# Fitting a nanobody to a PPOX class oxidoreductase

Alanines give a binder little to grip, and charged side chains are costly to bury without a partner. This site, on a PPOX class F420-dependent oxidoreductase from Actinomycetes, mixes both across helices and a stretch of strand. All structures and outcomes here are model predictions, and experiments might show different effects on binding.

Target sequence: MRSRERFVAEPCAILGSIDHVSGGPHQVPVTFVVLERDGADHLYVPLDHKPKTSPNLKRFRNIRAHPTVSLLVNHYDPDWNHLWWAKADGSAVVTEADELPADLAEAFAAKYSQYVQLTPAGVVIDVTVTRWSGWSFTEL

Starting nanobody: QVQLQESGGGLVQPGGSLRLSCAASGTDLRFNLLGWYRQAPGKERELVASILSGGNTKYAESVEGRFTISRDNVKNTLYLQMNSLKPEDTAMYYCRDVYRSSWGQGTQVTVSS

Modelled complex:
């Protein structure tokens, strides 16, 4: 639970996916919320741009080809006693709708003041989190 | 089974103060994104304040500087301290465990002379 606690408090995570062409790693920074659905943790990544000619199409193609993803947050401090990281591993799907479900849109607005007026589009990456992990220099 | 119970609402004069409480069972509030929302007659429900599991808080512009969200981990209770109340703060107030998509039943706040 400590790793989940640290992860969900962070505003930004790095989303890792499998490049659908090369098979190598692909990483982008994302905003997200974590909600409980059907007894599991779901991590939702919104998309702010319409997926026309946007680079965002690559993360969609990656996930559709290979649903395995990882998300990482970390904290660097020159005082290494304060170092930590947290990671979510899971399986993702891309869901597309005209609008976000109201409860999901509201969750984004609760976490990010920027989303209060500019609701994210109805395309979302839905990660079912299968494992929380992490490390801290001075845990406890 | 998550249960959220609001209390502390009532009738108060402009400039007055109230403290709302939301007692929780079936969930540990320390680790969840939590919020207070309100709904005035004829209006949509709006976010008033939120608190992240790490303790960071956010407020609607209309209440910033006047309202304070906090939680008591021992009592597993979320609070909303409302100061300098105005007639436009009149609404039904709801607490929400956003992580679990759980709502309380609401408590009425009425600000009237």
């Amino acid at each position: 639970m400590r790793s989940r606690e640290r992860f969900v408090a962070e505003p930004c995570a790095i989303l890792g996916s499998i490049d659908h062409v090369s098979g190598g790693p692909h990483q982008v920074p994302v905003t997200f919320v974590v909600l409980e659905r059907d007894g599991a943790d779901h991590l939702y990544v919104p998309l702010d741009h319409k997926p026309k000619t946007s680079p965002n199409l690559k993360r969609f193609r990656n996930i559709r080809a290979h649903p395995t993803v990882s998300l990482l947050v970390n904290h660097y401090d020159p005082d290494w006693n304060h170092l930590w990281w947290a990671k979510a591993d899971g399986s993702a799907v891309v869901t597309e709708a005209d609008e976000l479900p109201a409860d999901l849109a509201e969750a984004f607005a609760a976490k990010y003041s920027q989303y209060v007026q500019l609701t994210p589009a109805g395309v979302v990456i839905d990660v079912t989190v299968t494992r929380w992990s992490g490390w801290s220099f001075t845990e406890l | 089974q998550v249960q959220l119970q609001e209390s502390g609402g009532g009738l108060v004069q402009p400039g007055g103060s109230l403290r709302l409480s939301c007692a929780a069972s079936g969930t540990d509030l320390r680790f969840n994104l939590l919020g207070w929302y309100r709904q005035a007659p004829g209006k949509e429900r709006e976010l008033v304040a939120s608190i992240l599991s790490g303790g960071n808080t956010k407020y609607a512009e209309s209440v910033e500087g006047r309202f304070t969200i906090s939680r008591d981990n021992v009592k597993n209770t979320l609070y909303l301290q409302m100061n300098s109340l105005k007639p436009e703060d009149t609404a039904m107030y709801y607490c929400r465990d956003v992580y679990r998509s759980s709502w309380g039943q609401g408590t009425q706040v009425t600000v009237s002379s």

Numbering is sequential along each chain, not by an antibody scheme. Every swap is in the nanobody, and each mutant is built on and compared with the best design so far, called the reference.

## The binding loops and their helix and strand partners

Q: In CDR1, F31 rests against target E5. Does F31W compromise predicted binding?

A: No, it matches the reference, which stays. Tryptophan touches the same glutamate, so the larger ring seems to add little.

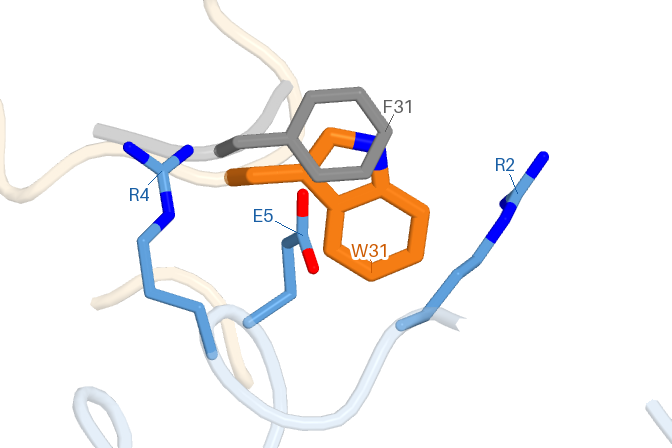
F31W near target R2, R4 and E5, with the old side chain gray, the new one orange and target residues blue. These views use one predicted model apiece and draw its polar contacts as dashes; the text follows the consensus of the predictions, so the two can differ.

Q: CDR3's Y99 lies along target V34, L35 and E36, pairs backbones with E36 and hydrogen-bonds to D41. Does Y99N send predicted binding up, down or leave it flat?

A: Up, by a lot, and this becomes the reference. Asparagine keeps the backbone pairing, touches target V8 and hydrogen-bonds to the backbone of V34. A short amide probably suits the strand's exposed backbone better than a bulky ring. Target E106 also changes partners, losing its salt bridge to binder R96 and gaining one to framework R45 and a backbone hydrogen bond to Y37.

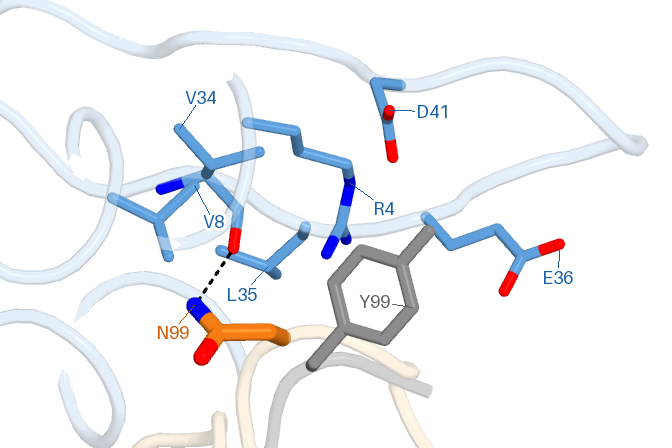
Y99N with target V8, V34, L35, E36 and D41.

Q: CDR2's S50 touches target A110 and hydrogen-bonds to its backbone. Is S50V expected to bind worse?

A: Yes, far worse, with no reliable pose. Valine lacks the hydroxyl for that bond, and its branch may crowd the helix.

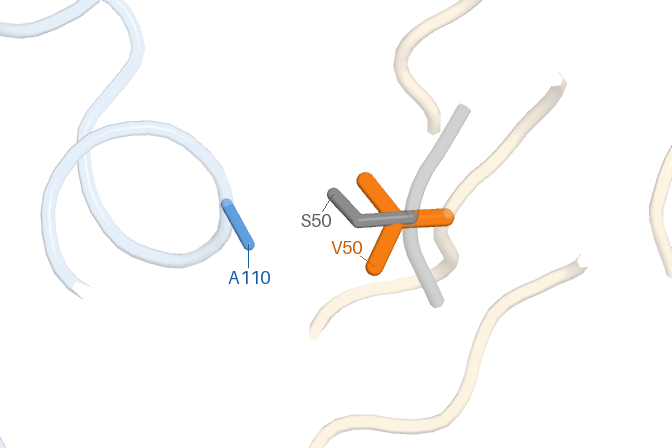
S50V beside target A110.

Q: With N99 in place, binder F31 still contacts target E5. Does F31W now compromise modelled binding?

A: No, the two are about level, and the reference stays. The ring also reaches target R2, without evident benefit.

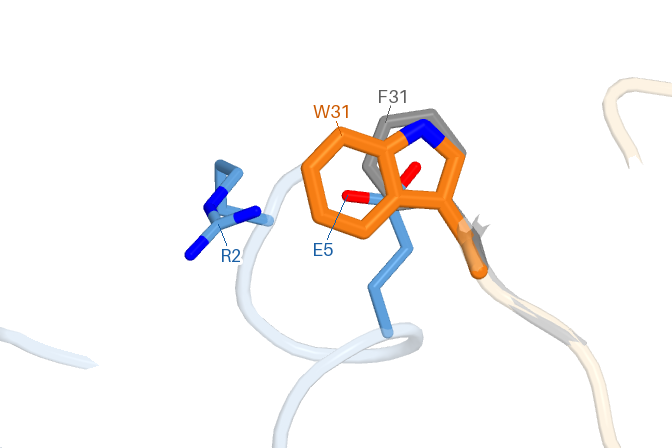
F31W with target R2 and E5.

Q: CDR3's R96 now contacts target D103 and A107 and hydrogen-bonds to the D103 backbone. Up, down or flat: what is predicted for R96H?

A: Down sharply, with no trustworthy placement. Histidine is shorter and mostly neutral, so it probably cannot replace arginine beside this acidic stretch of helix.

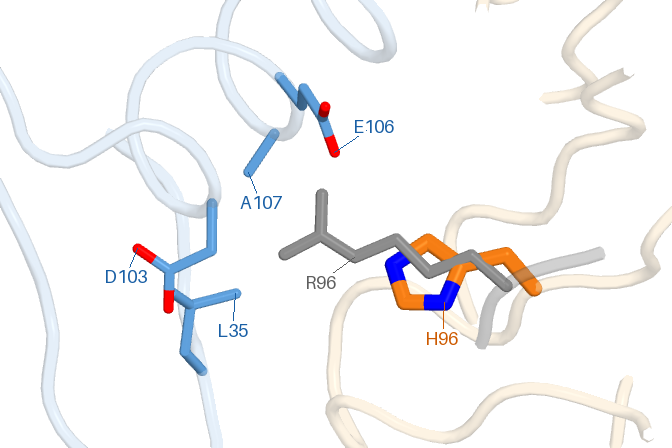
R96H among target L35, D103, E106 and A107.

Q: CDR3's S101 hydrogen-bonds to the backbone of target E36. Is S101T predicted to bind worse?

A: Yes, much worse, and the pose becomes uncertain. Threonine retains a hydroxyl, so its extra methyl may crowd the strand or alter the loop's shape.

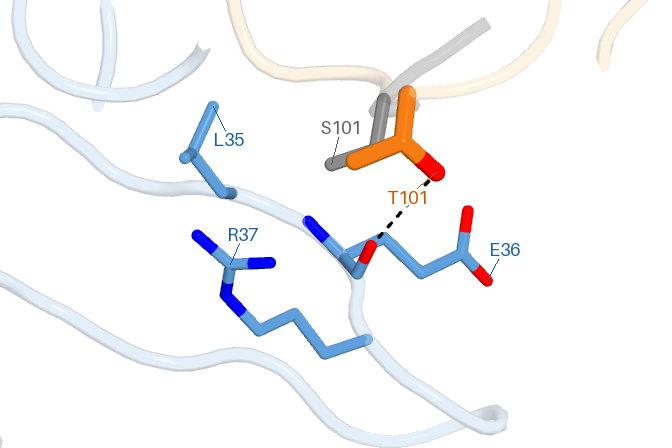
S101T with target L35, E36 and R37.

Q: CDR2's G54 has no lasting contact with the target. Does G54N compromise computed binding?

A: No, it roughly ties, and the reference is kept. Asparagine likewise finds no steady partner, consistent with a position outside the main interface.

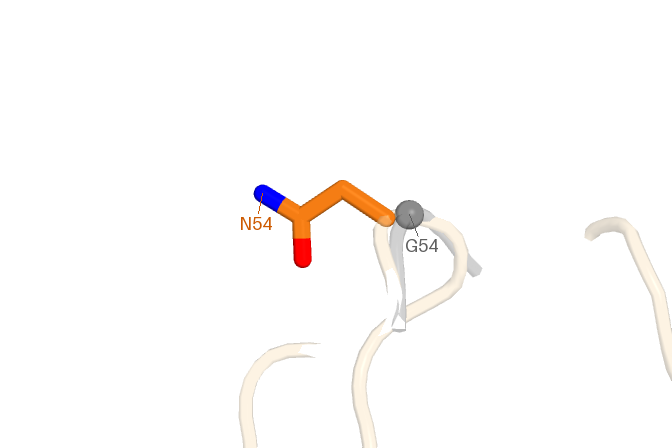
G54N, with no target residue close enough to draw.

## The helix face and its surroundings

Q: Binder F31 touches target E5, G54 has no steady partner, and CDR3's V98 touches target A107. Is predicted binding up, down or flat for F31W+G54N+V98H?

A: Down. W31 stays on target E5, N54 reaches A9, and H98 spreads across E106, A107 and A110. Meanwhile, framework Y37 loses target E106 and L47 loses A109. Those losses may outweigh the gains, but no single swap can be blamed.

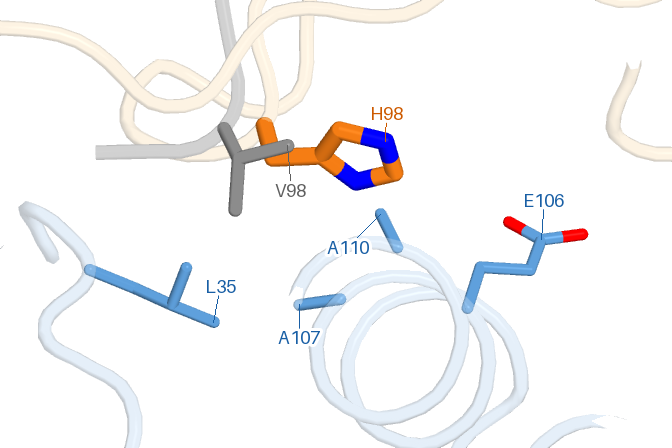
V98H in the triple mutant, with target L35, E106, A107 and A110.

Q: CDR2's S53 only grazes target A9, while binder F31 and V98 touch target E5 and A107. Is F31W+S53G+V98H expected to bind worse?

A: No, better, and all three swaps enter the reference. W31 hydrogen-bonds to target E5, G53 still grazes A9, and H98 again covers E106, A107 and A110. Binder D28 ends up near the like-charged target E5. This mutant differs from the previous one only at positions 53 and 54, so the CDR2 loop matters, perhaps through glycine's flexibility. The gain over the old reference still belongs to the combination.

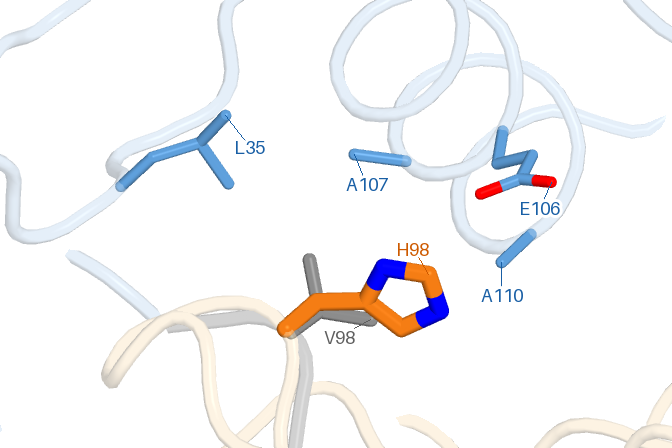
V98H in the mutant carrying F31W and S53G, with target L35, E106, A107 and A110.

Q: In CDR1, N32 brushes target R4 and V8, and L33 lies against A107, A110 and K111. Binder S101 bonds to the target's E36 backbone. Does N32G+L33P+S101E compromise predicted binding?

A: Yes, severely, leaving no dependable pose. Glycine and proline could reshape CDR1, while the new glutamate could repel target E36. These effects cannot be separated here.

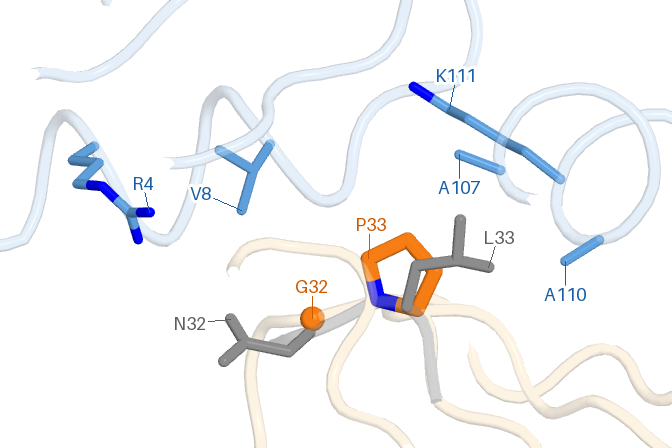
L33P and N32G overlaid on the reference pose, with target R4, V8, A107, A110 and K111.

Q: CDR1's D28 sits near target E5, another negative charge. Up, down or flat: where does D28F take modelled binding?

A: Far down. Phenylalanine finds no steady partner, while binder Y37 loses target E106 and N99 loses V8. Removing a repulsion should help, so the local contacts do not explain this. Aspartate may support the loop's shape.

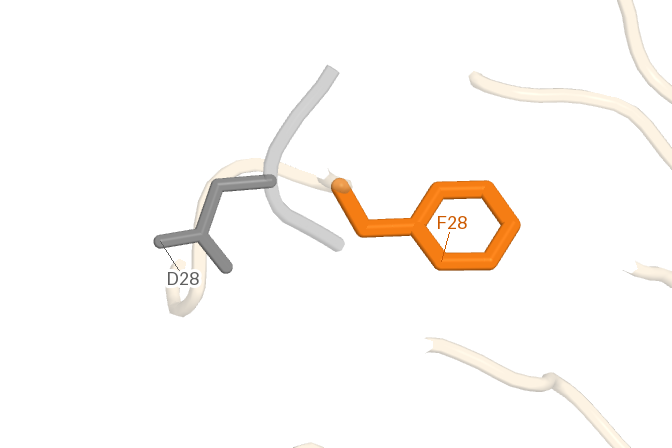
D28F, with the earlier binder overlaid on the mutant's pose and no target residue close enough to draw.

Q: CDR2's K58 lies against target K111, Y112 and S113. Is K58N predicted to bind worse?

A: No, better, and it becomes the reference. Asparagine still touches target S113 and adds a hydrogen bond to the A110 backbone. That bond probably helps, as may removing a positive charge beside target K111.

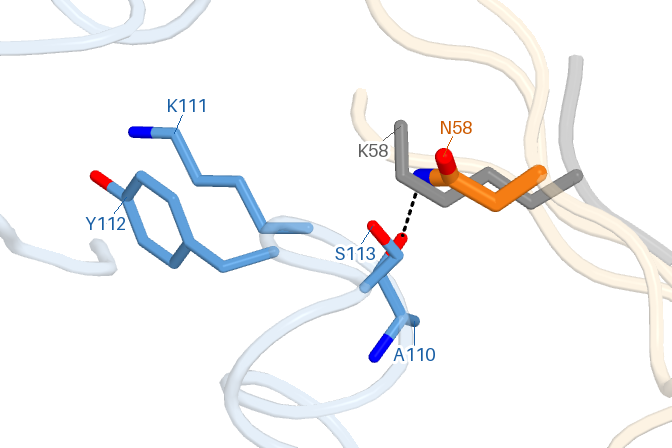
K58N with target A110, K111, Y112 and S113.

## Close contacts and the interface rim

Q: Binder L33 nestles against target A107, A110 and K111. Does L33F compromise computed binding?

A: Yes, heavily, and no convincing pose emerges. Phenylalanine is also hydrophobic, but its rigid ring is probably the wrong size and shape for this space.

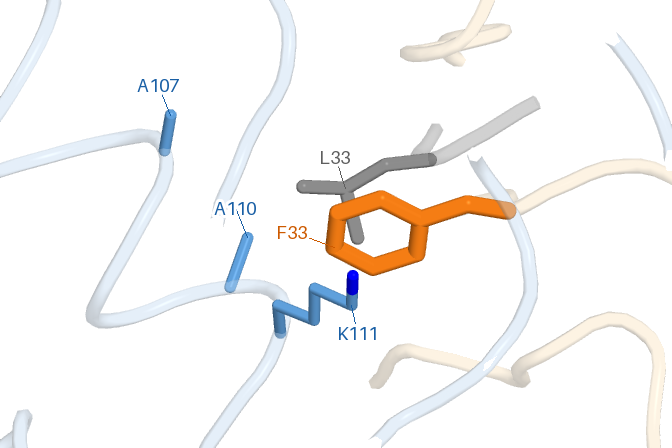
L33F with target A107, A110 and K111.

Q: CDR2's L52 leans on target K111. Is the prediction for L52I up, down or flat?

A: Down. Isoleucine keeps target K111 and also touches A9, so the contacts do not account for the drop. Branching nearer the backbone may suit the loop less well.

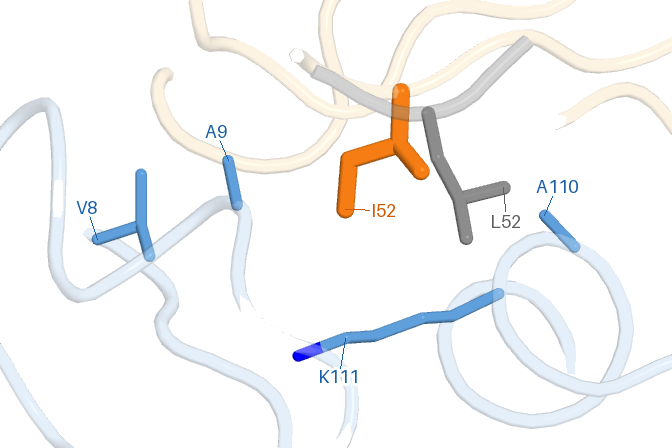
L52I with target V8, A9, A110 and K111.

Q: Binder G54 now just skims target A9. Is G54Y expected to bind worse?

A: Yes, worse. Tyrosine gains no steady partner, and while binder L52 reaches target A9, W31 loses a contact with R6. Asparagine alone was tolerated here in an earlier reference, so the ring's bulk may be nudging the loops.

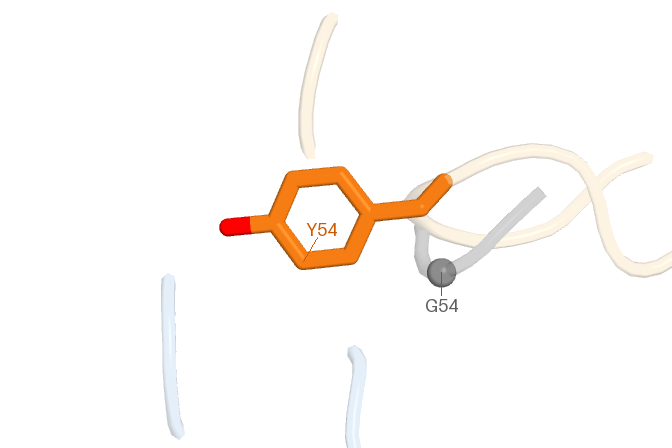
G54Y, with no target residue near enough to show.

Q: Binder H98 covers target E106, A107 and A110. Does H98A compromise predicted binding?

A: Yes, greatly. Alanine makes only glancing contact with target V34, L35 and A107, and binder W31 loses target R6. A methyl group probably leaves a gap against the helix that histidine filled.

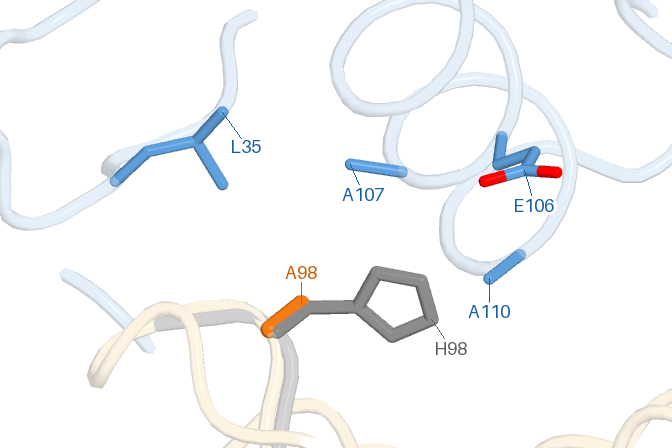
H98A with target L35, E106, A107 and A110.

Q: Binder L33 contacts target A107, A110 and K111. Up, down or flat: how is L33K predicted to affect binding?

A: Steeply down, with no credible pose. Lysine would put a positive charge against the target's alanines and beside its K111. Taken with L33F, this suggests the position needs both leucine's shape and its nonpolar character.

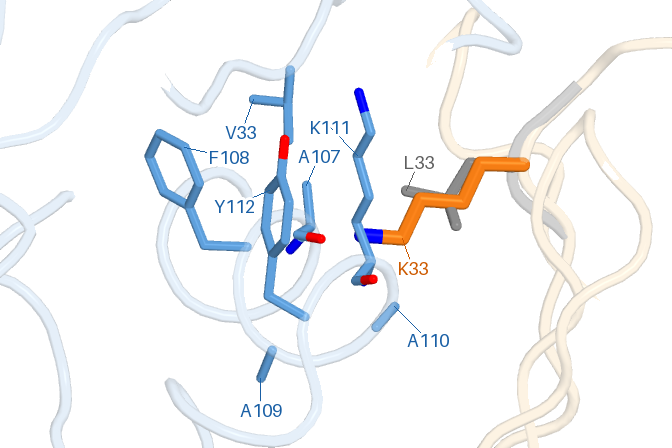
L33K overlaid on the reference pose, with target residues including A107, A110 and K111.

## The whole interface

The best design carries F31W+S53G+K58N+V98H+Y99N. It is predicted to bind far better than the starting nanobody, with a confidently modelled interface.

Final nanobody: QVQLQESGGGLVQPGGSLRLSCAASGTDLRWNLLGWYRQAPGKERELVASILGGGNTNYAESVEGRFTISRDNVKNTLYLQMNSLKPEDTAMYYCRDHNRSSWGQGTQVTVSS

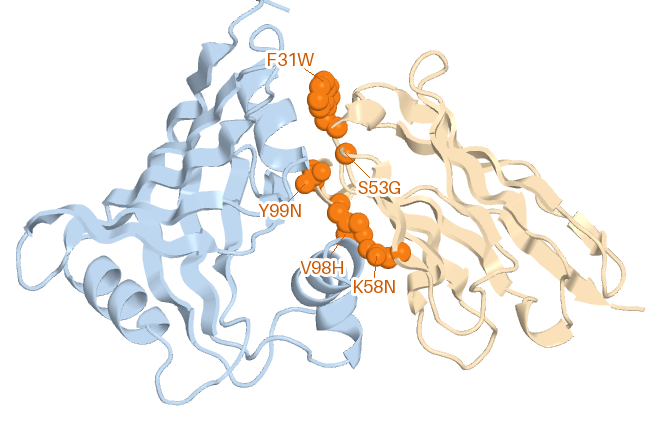
The final complex, with the target pale blue, the binder pale orange and side chains that differ from the start as orange spheres.

The predictions favor close coverage of the target helix around A107, A110 and K111, with leucine at binder positions 33 and 52 and histidine at 98. They also favor small polar side chains that reach the target's backbone: binder S50 and N58 at A110, N99 at V34 and S101 at E36. Arginines supply the salt bridges, with binder R45 and R96 meeting target E106 and R100 meeting E36. Binder W31 and G53 belong to a favorable combination, though tryptophan alone makes little difference.

The predictions argue against branching near the backbone at binder positions 50, 52 and 101, a ring or charge at 33, and shorter side chains such as histidine at 96 or alanine at 98. They also disfavor the aromatic rings tried at 28, 54 and 99. Across this site, modelled binding benefits most from compact hydrogen-bonding groups set around a well-fitted helix contact.